Designing a nanobody against a DUF2171 domain-containing protein

The target is a DUF2171 domain-containing protein from Gemmatimonadota, with this sequence: MSHVFHPGHHALHGITVVLETHGAETFVGRFDSEDTEGVHMLDVGVHDGGAAVSKEEYIRRSAKFGIRADRKHLVVPKDAVARITPLGELGG

The starting nanobody, numbered sequentially along its chain, is: QVQLVESGGGLVQPGGRLRLSCAASGFNFSKAFMQWYRQSPGTERELVAAILSSYRIIDYGDSVKGRFTISRDNAKTTVYLEMNSLKPEDTATYYCSAYQSGKEYWGRGTQVTVSS

Modelled complex:
């Protein structure tokens, strides 16, 4: 795949993604769906600005070693979502 | 070290209200994802509410929607849980939770007992 943008979030179903919020939180987990409540993610690991490990390092470790899920299900409101990117495109 | 100290629990009659507080230290609270959980004896811990560092409330447990409100004061490094219309099934130990480096940290909890 030569480009990093997908035409819509439906192509992400079942794919492990990095969801960056407009705030300090980043969620890494399996994309499930998107509806009026927001983006639904499964088996989600959480990184926030209180963590000692940087966002970039957290993403690298997640890509290399997998995700330790902190939440089984998470719904992120659409207005809080800044960017959604497949983990494989970010972890190299 | 991460410290989370819950307070505000107690004994209250059905229909009553309580406000729980969670004083946090040892991490950058203003950028932290914060949660409240509860647990009754013999049960698994259940999500009560979650709030982003930007004050955006993103989750409530189904059993508490419309009755409980999570809030935060980043200047005071404190998370709150306003509990209204309390029921006997809300009886539990309430825990404040934070994430750091993929690990959840928990306070010692505060007991809420709803009984006549």
């Amino acid at each position: 795949m030569s480009h990093v943008f997908h035409p819509g979030h439906h192509a992400l179903h079942g794919i492990t993604v990095v969801l960056e919020t407009h705030g300090a939180e980043t969620f890494v987990g399996r994309f499930d769906s998107e509806d009026t409540e927001g983006v639904h993610m499964l088996d989600v690991g959480v990184h926030d600005g209180g963590a000692a490990v940087s966002k970039e390092e957290y993403i690298r470790r997640s890509a290399k070693f997998g995700i330790r899920a902190d939440r089984k299900h998470l719904v992120v409101p659409k207005d809080a979502v800044a960017r959604i990117t497949p983990l494989g495109e970010l972890g190299g | 070290q991460v410290q989370l100290v819950e307070s505000g629990g107690g004994l209250v009659q059905p229909g009553g209200r309580l406000r729980l507080s969670c004083a946090a230290s040892g991490f950058n609270f203003s950028k932290a994802f914060m949660q409240w959980y509860r647990q009754s004896p013999g049960t698994e811990r259940e999500l009560v509410a979650a709030i982003l560092s930007s004050y955006r409330i993103i989750d409530y447990g189904d059993s508490v929607k419309g009755r409980f409100t999570i809030s935060r004061d980043n200047a005071k490094t404190t998370v709150y849980l306003e509990m209204n219309s309390l029921k006997p099934e809300d009886t539990a130990t309430y825990y404040c939770s934070a994430y750091q480096s993929g690990k959840e940290y928990w306070g010692r909890g505060t007991q809420v007992t709803v009984s006549s």

Every structure and binding effect described here is predicted by computation, not measured.

With the starting nanobody as the reference, what happens if F33N, R56E and D59G are made together? The result is a large predicted loss, and the mutant cannot be placed reliably. In the reference, Phe33 of CDR1 lies against the target's Glu25, Val46 and Asp48, while in CDR2 Arg56 and Asp59 form salt bridges with the target's Asp79 and Arg71. Removing a ring and both charge pairings offers several possible causes.

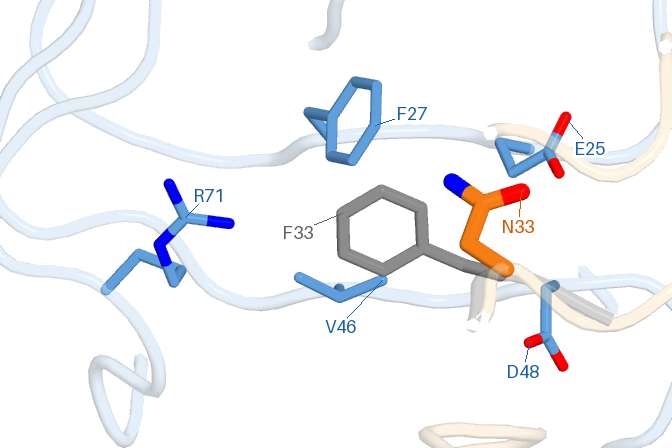
F33N is overlaid on the reference pose near the target's Glu25, Phe27 and Val46, with the old side chain gray, the new one orange and target residues blue. Dashes in these pictures mark polar contacts in a single prediction; only those that persist from model to model count as bonds in the text.

How about A50D and D59S in CDR2, with G102A in CDR3? This mutant is strongly disfavored by the calculation and has no dependable binding geometry. Ala50 only grazes the target's Arg71, so an acid there might have replaced Asp59, but nothing suggests that it does. Gly102, whose backbone hydrogen-bonds to the target's Arg68, is also altered.

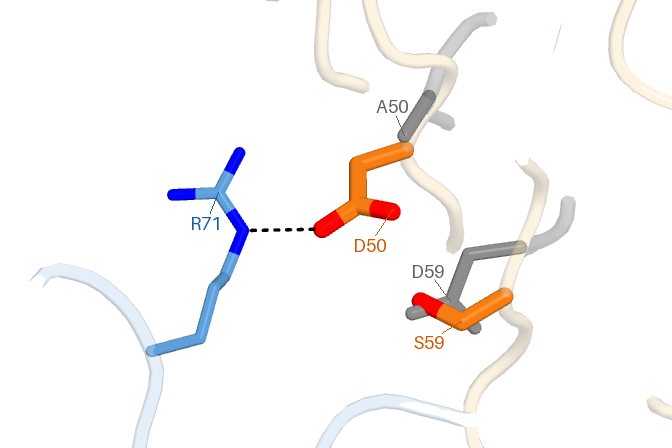
D59S and A50D are shown beside the target's Arg71.

What do K31Y and A32Y in CDR1 do alongside L52N in CDR2? They are computed to be highly unfavorable, leaving the complex uncertain. The reference's Lys31 rests on the target's Ala24 and Gly49, and its Leu52 on Glu25 and Phe27. The tyrosines may crowd CDR1, while asparagine is a poor partner for an aromatic ring.

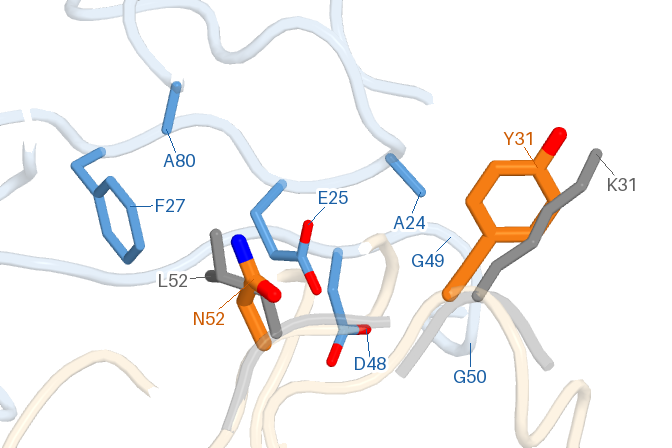
K31Y and L52N are overlaid on the reference pose near the target's Ala24, Glu25, Phe27 and Gly49.

And I58L in CDR2, with Y99I and S101I in CDR3? Together they bring a large predicted gain, and this mutant becomes the reference. Binder position 58 shifts from the target's Pro77 to Leu74 and Val76. Ile99 keeps the tyrosine's contact with the target's Asp70 but gives up Val46. Where serine only brushed the surface, Ile101 nestles against the target's His47, Ala51 and Tyr58. Framework Lys65 also gains a salt bridge to the target's Glu37, while Gln100 leaves the target's Ala51. Added nonpolar burial may help, though no one change can be credited.

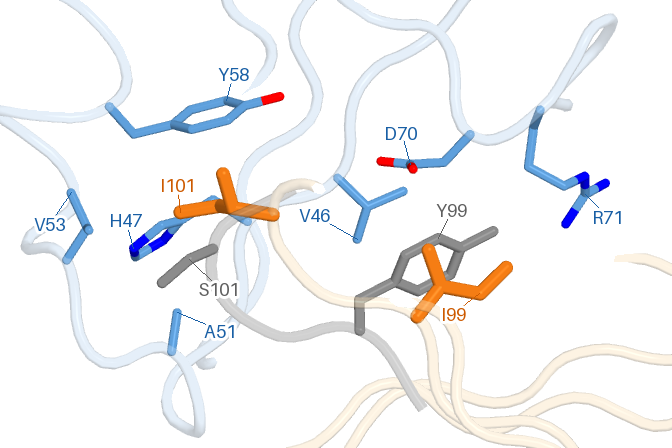
S101I and Y99I are shown with the target's Val46, His47, Ala51, Tyr58 and Asp70.

Where do Q35L, R56E and I99S take the new reference? The calculation disfavors them heavily and settles on no trustworthy complex. Leucine cannot make the hydrogen bond from Gln35 of CDR1 to the target's Arg71, glutamate would be expected to repel the target's Asp79, and serine offers its Asp70 less surface than Ile99 does.

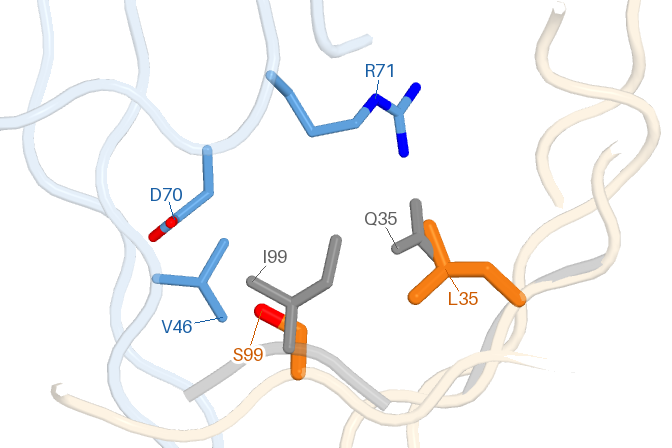
I99S and Q35L are overlaid on the reference pose near the target's Val46, Asp70 and Arg71.

What does F33I do alone? It causes a large predicted loss, with the nanobody's placement left in doubt. Here Phe33 covers the target's Glu25, Phe27, Val46 and Asp48, and hydrogen-bonds to Asp48 through its backbone. Isoleucine is also hydrophobic, so the inference is that this spot needs the breadth of a flat ring.

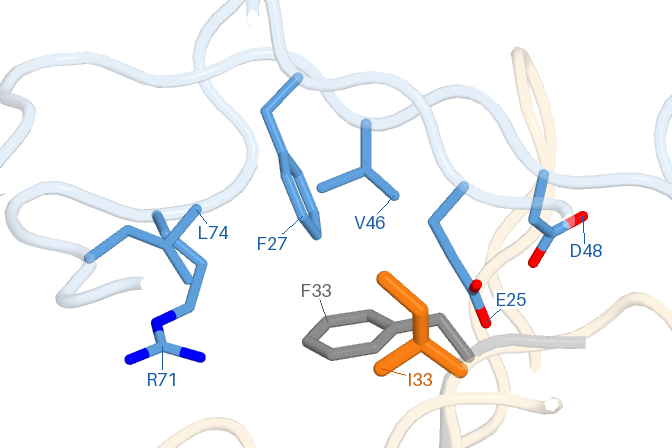
F33I is overlaid on the reference pose among the target's Glu25, Phe27, Val46 and Asp48.

Suppose F33I comes with L52R and D59S: what then? The combination is computed to be very unfavorable, again without a credible complex. Arginine puts a charge where Leu52 meets the target's Phe27, and serine gives up the salt bridge to its Arg71. Since F33I suffices for such a loss, little is learned about the other two.

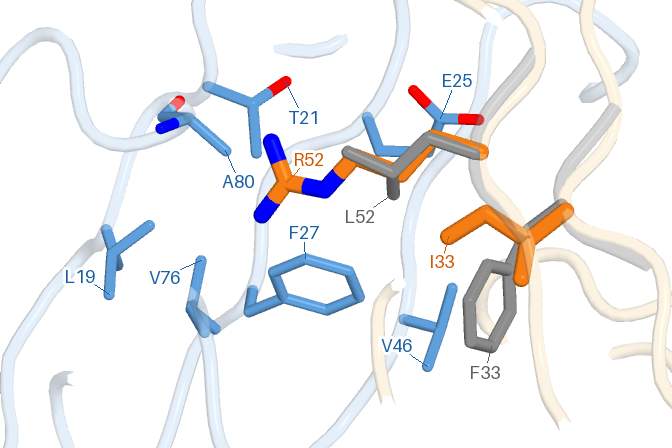
F33I and L52R are overlaid on the reference pose near the target's Thr21, Glu25, Phe27 and Val46.

How do N28S, S53Y and L58V fare? A large loss is predicted, and no clear binding mode emerges. Asn28 of CDR1 is peripheral, just skimming the target's Gly49 and Gly50. Ser53 of CDR2, however, holds the target's Glu25 through both backbone and side chain, which a bulky tyrosine may disrupt. Valine also has less reach than Leu58 toward the target's Leu74 and Val76.

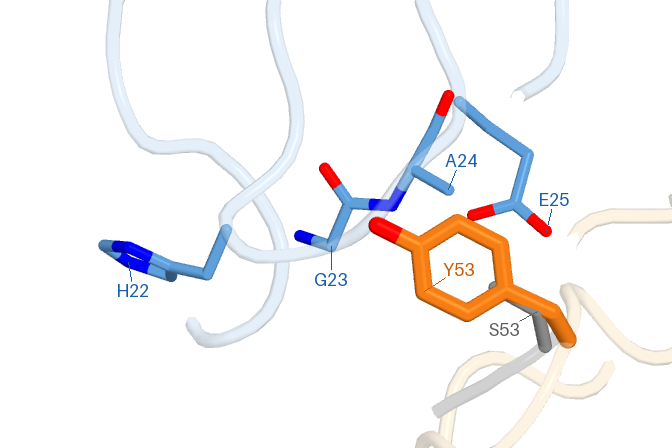
S53Y is overlaid on the reference pose beside the target's Gly23, Ala24 and Glu25.

What about F33Q, S53R and L58R? They are sharply disfavored by the calculation, which cannot position the mutant with confidence. Arg53 might seem a natural partner for the target's Glu25, but it is far longer than the serine bonded there. The other changes remove the Phe33 ring and bring a charge to the target's nonpolar Leu74 and Val76.

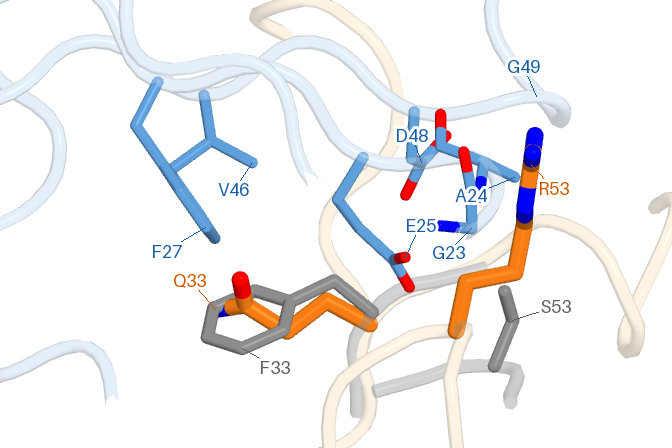
F33Q and S53R are overlaid on the reference pose near the target's Glu25, Phe27, Val46 and Asp48.

Which way do K31R, L58I and I101G move the design? They give a large predicted loss, although the complex can be modelled. Arg31 keeps the target's Ala24 but loses Lys31's backbone hydrogen bond to Gly49. Ile58 meets the target's Phe27 instead of Leu74 and Val76. Gly101 trades isoleucine's packing for a backbone bond to the target's Asp48, while Phe33 loses its own bond to that residue. Despite some new contacts, the loosened hold on CDR1 may be costly.

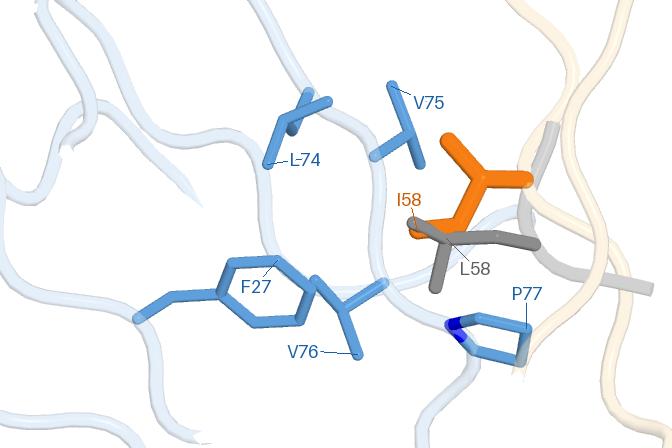
L58I is shown with the target's Phe27, Leu74, Val76 and Pro77.

What follows from L52H by itself? This single change is computed to be strongly unfavorable, and the binding geometry becomes unreliable. Leu52 lies against the target's Glu25 and Phe27. Histidine, like the asparagine and arginine tried earlier, is more polar and differently shaped, so the site probably prefers a snug nonpolar side chain.

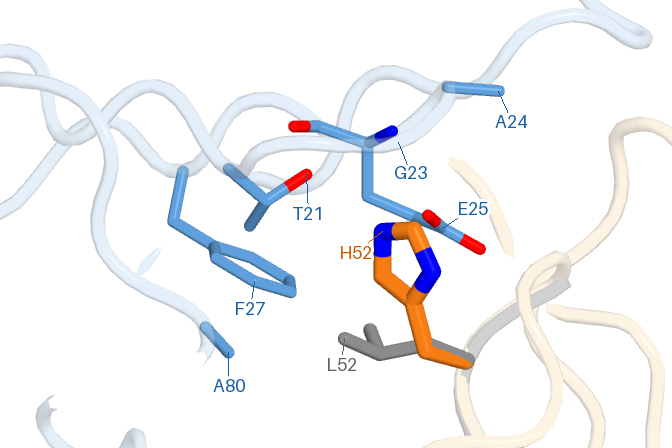
L52H is overlaid on the reference pose near the target's Thr21, Glu25 and Phe27.

What is the effect of I57P in CDR2? It is favored by the calculation, and the mutant becomes the reference. The contacts do not explain this: either residue only brushes the target's Pro77, and neighboring Leu58 actually loses its contact with the target's Val76. Proline restricts the backbone, so it may steady the loop in a useful shape.

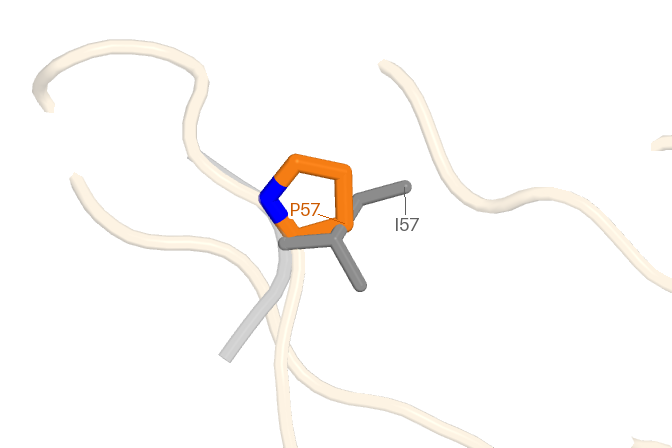
I57P is shown with no target residue close enough to be drawn.

How does this reference respond to K31I, R56K and D59K? The predicted loss is large, and no convincing complex is found. Lys56 retains a positive charge, but Lys59 reverses one. Asp59 pairs with the target's Arg71, touches Leu74 and hydrogen-bonds to the backbone of Val75. Repulsion from Arg71 is a plausible cause, though the changes at 31 and 56 could contribute.

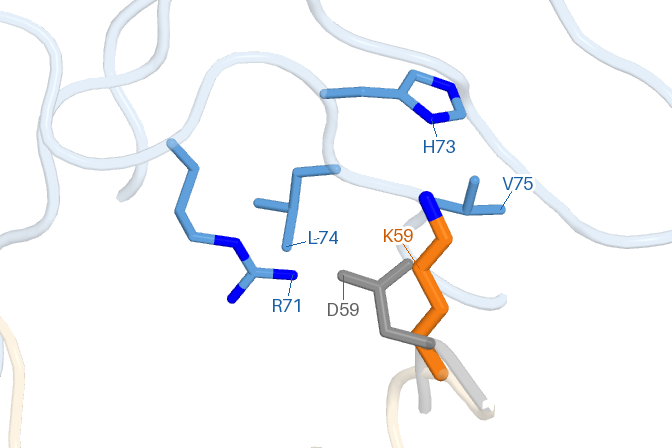
D59K is overlaid on the reference pose beside the target's Arg71, Leu74 and Val75.

And if the changes are K31N, R56I and I101S? The mutant is computed to be unfavorable, though less severely than the last. Asn31 still touches the target's Ala24 and Gly49 but lacks the backbone hydrogen bond. Ile56 lies along the target's Pro77, Asp79 and Ala80 without a salt bridge. Ser101 keeps the target's Ala51 and bonds to Asp48, but leaves His47 and Tyr58. The surviving contacts apparently do not make up for those lost.

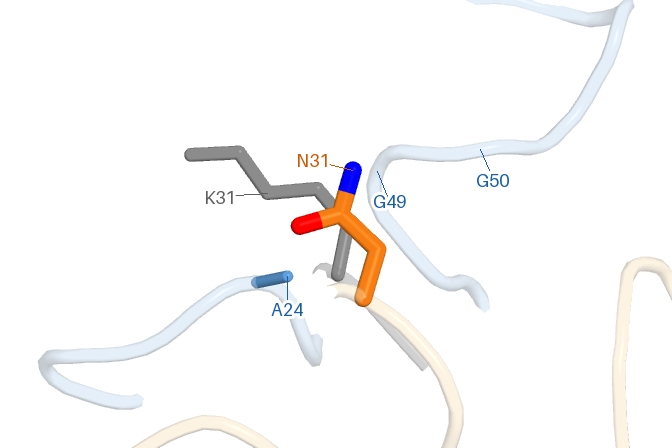
K31N is shown with the target's Ala24, Gly49 and Gly50.

What comes of R56Y, L58I and D59T, all in CDR2? The calculation strongly disfavors the set. Tyr56 covers the target's Pro77, Asp79 and Ala80, and Ile58 touches Pro77 as leucine now does. But the salt bridges to the target's Asp79 and Arg71 are gone, and Thr59 hardly reaches the surface. CDR1 also loses its backbone bonds to the target's Asp48 and Gly49, suggesting that changes in one loop can unseat another.

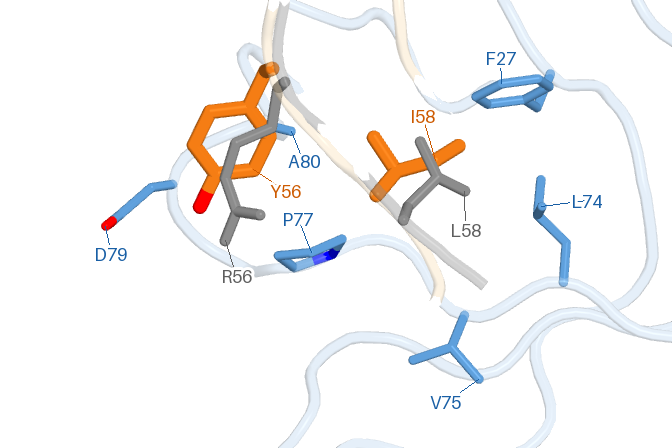
L58I and R56Y are shown with the target's Leu74, Pro77, Asp79 and Ala80.

How do F33Y, L58T and I101S compare with the reference? They yield a predicted gain, and this mutant takes over as the reference. Tyr33 preserves the ring's contacts and the backbone bond to the target's Asp48, while adding contact with Leu74 and a hydrogen bond to Arg71. Thr58 stays against the target's Pro77. Ser101 exchanges nonpolar packing for a hydrogen bond to the backbone of the target's Ala52. The tyrosine hydroxyl is an attractive explanation, but it is not tested alone.

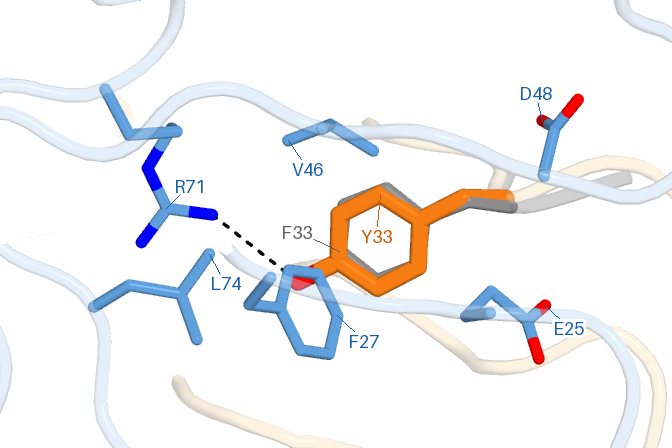
F33Y is shown among the target's Glu25, Phe27, Val46, Asp48, Arg71 and Leu74.

What difference does S53T, a single added methyl group, make? It produces a large predicted loss, which the contacts do not account for. Thr53 keeps serine's hydrogen bonds to the target's Glu25, presses against that residue and adds a bond to the backbone of Ala24. With tyrosine and arginine also appearing in disfavored mutants, one inference is that anything larger than serine strains the fit.

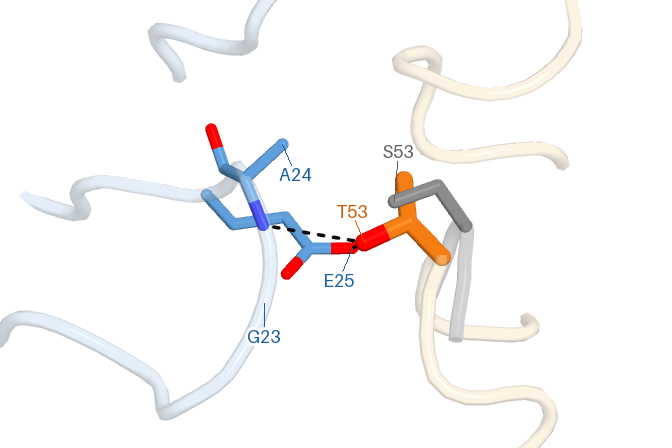
S53T is shown beside the target's Gly23, Ala24 and Glu25.

Next, what do K31R, R56I and T58I do together? They are computed to be highly unfavorable. Arg31 keeps lysine's contacts and adds a hydrogen bond to the target's Gly49, and Ile58 still meets its Pro77. Ile56, however, touches only the target's Ala80, giving up Pro77 and the Asp79 salt bridge. Tyr33 also loses the target's Leu74, and Asp59 its bond to Val75, so the damage seems to center on CDR2 and its surroundings.

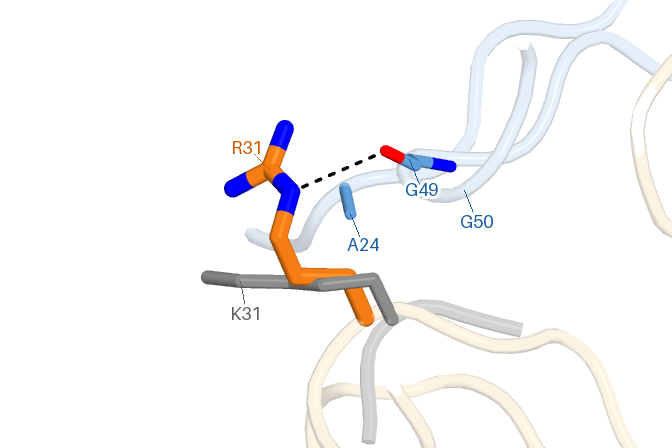
K31R is shown with the target's Ala24, Gly49 and Gly50.

What happens with Q35E, T58H and D59Y? The calculation predicts a large loss and cannot seat the nanobody reliably. Glu35 could in principle pair with the target's Arg71, to which Gln35 hydrogen-bonds. But Tyr59 removes the existing salt bridge, and it and His58 bring bulky rings to the target's Val75 and Pro77, where small side chains sit in the reference.

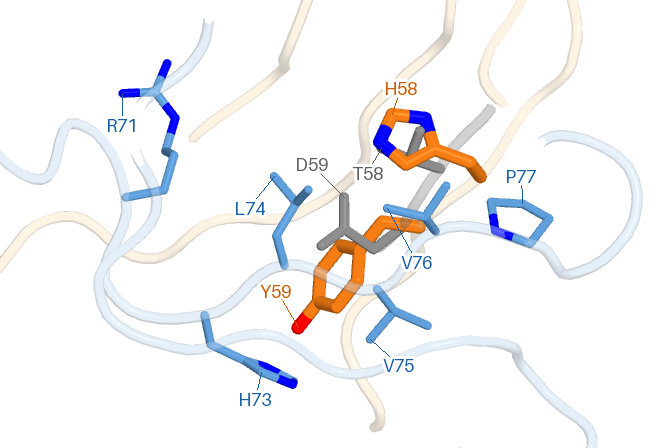
T58H and D59Y are overlaid on the reference pose near the target's Arg71, Val75 and Pro77.

The best design overall is therefore the reference established by F33Y, L58T and I101S. It differs from the start by F33Y, I57P, I58T and Y99I, with position 101 back at serine. It shows a large predicted gain over the start, and its interface is modelled with confidence.

Its sequence is: QVQLVESGGGLVQPGGRLRLSCAASGFNFSKAYMQWYRQSPGTERELVAAILSSYRPTDYGDSVKGRFTISRDNAKTTVYLEMNSLKPEDTATYYCSAIQSGKEYWGRGTQVTVSS

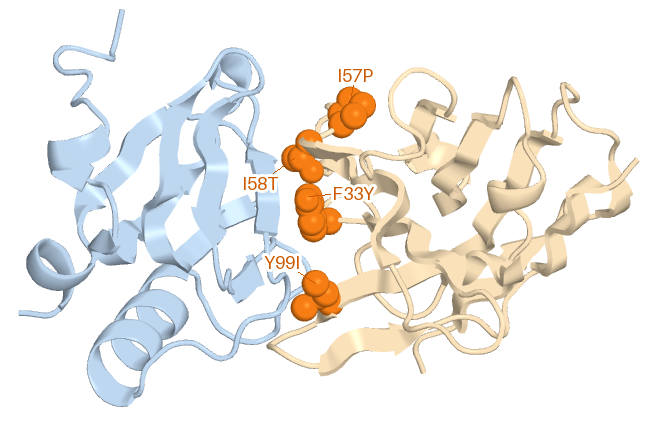
The final complex is shown with the target pale blue, the binder pale orange and the side chains that differ from the start as orange spheres.

So what does this target want from a binder? The predictions favor an aromatic ring at binder position 33, over the target's Glu25, Phe27 and Val46, with tyrosine also reaching Arg71. Nearby they favor nonpolar Leu52 against the target's Phe27 and small Ser53 bonded to its Glu25. Single changes support these three positions, and also proline at 57, which may act through loop shape.

The predictions also favor keeping complementary charges, with Arg56 facing the target's Asp79 and Asp59 facing its Arg71, although neither is changed alone. Gln35 and framework Leu47 help enclose that arginine, framework Lys65 pairs with the target's Glu37, and the Lys31 backbone bonds to its Gly49. There is more latitude at 58, where leucine and threonine both appear in favored mutants, and at 101, where isoleucine and serine do. Ile99 supplies contact with the target's Val46 and Asp70.

By these calculations, the things to avoid are losing the ring at 33, polar residues at 52, extra bulk at 53, and removing or reversing the charges at 56 and 59. Added contacts alone are no assurance of better predicted binding.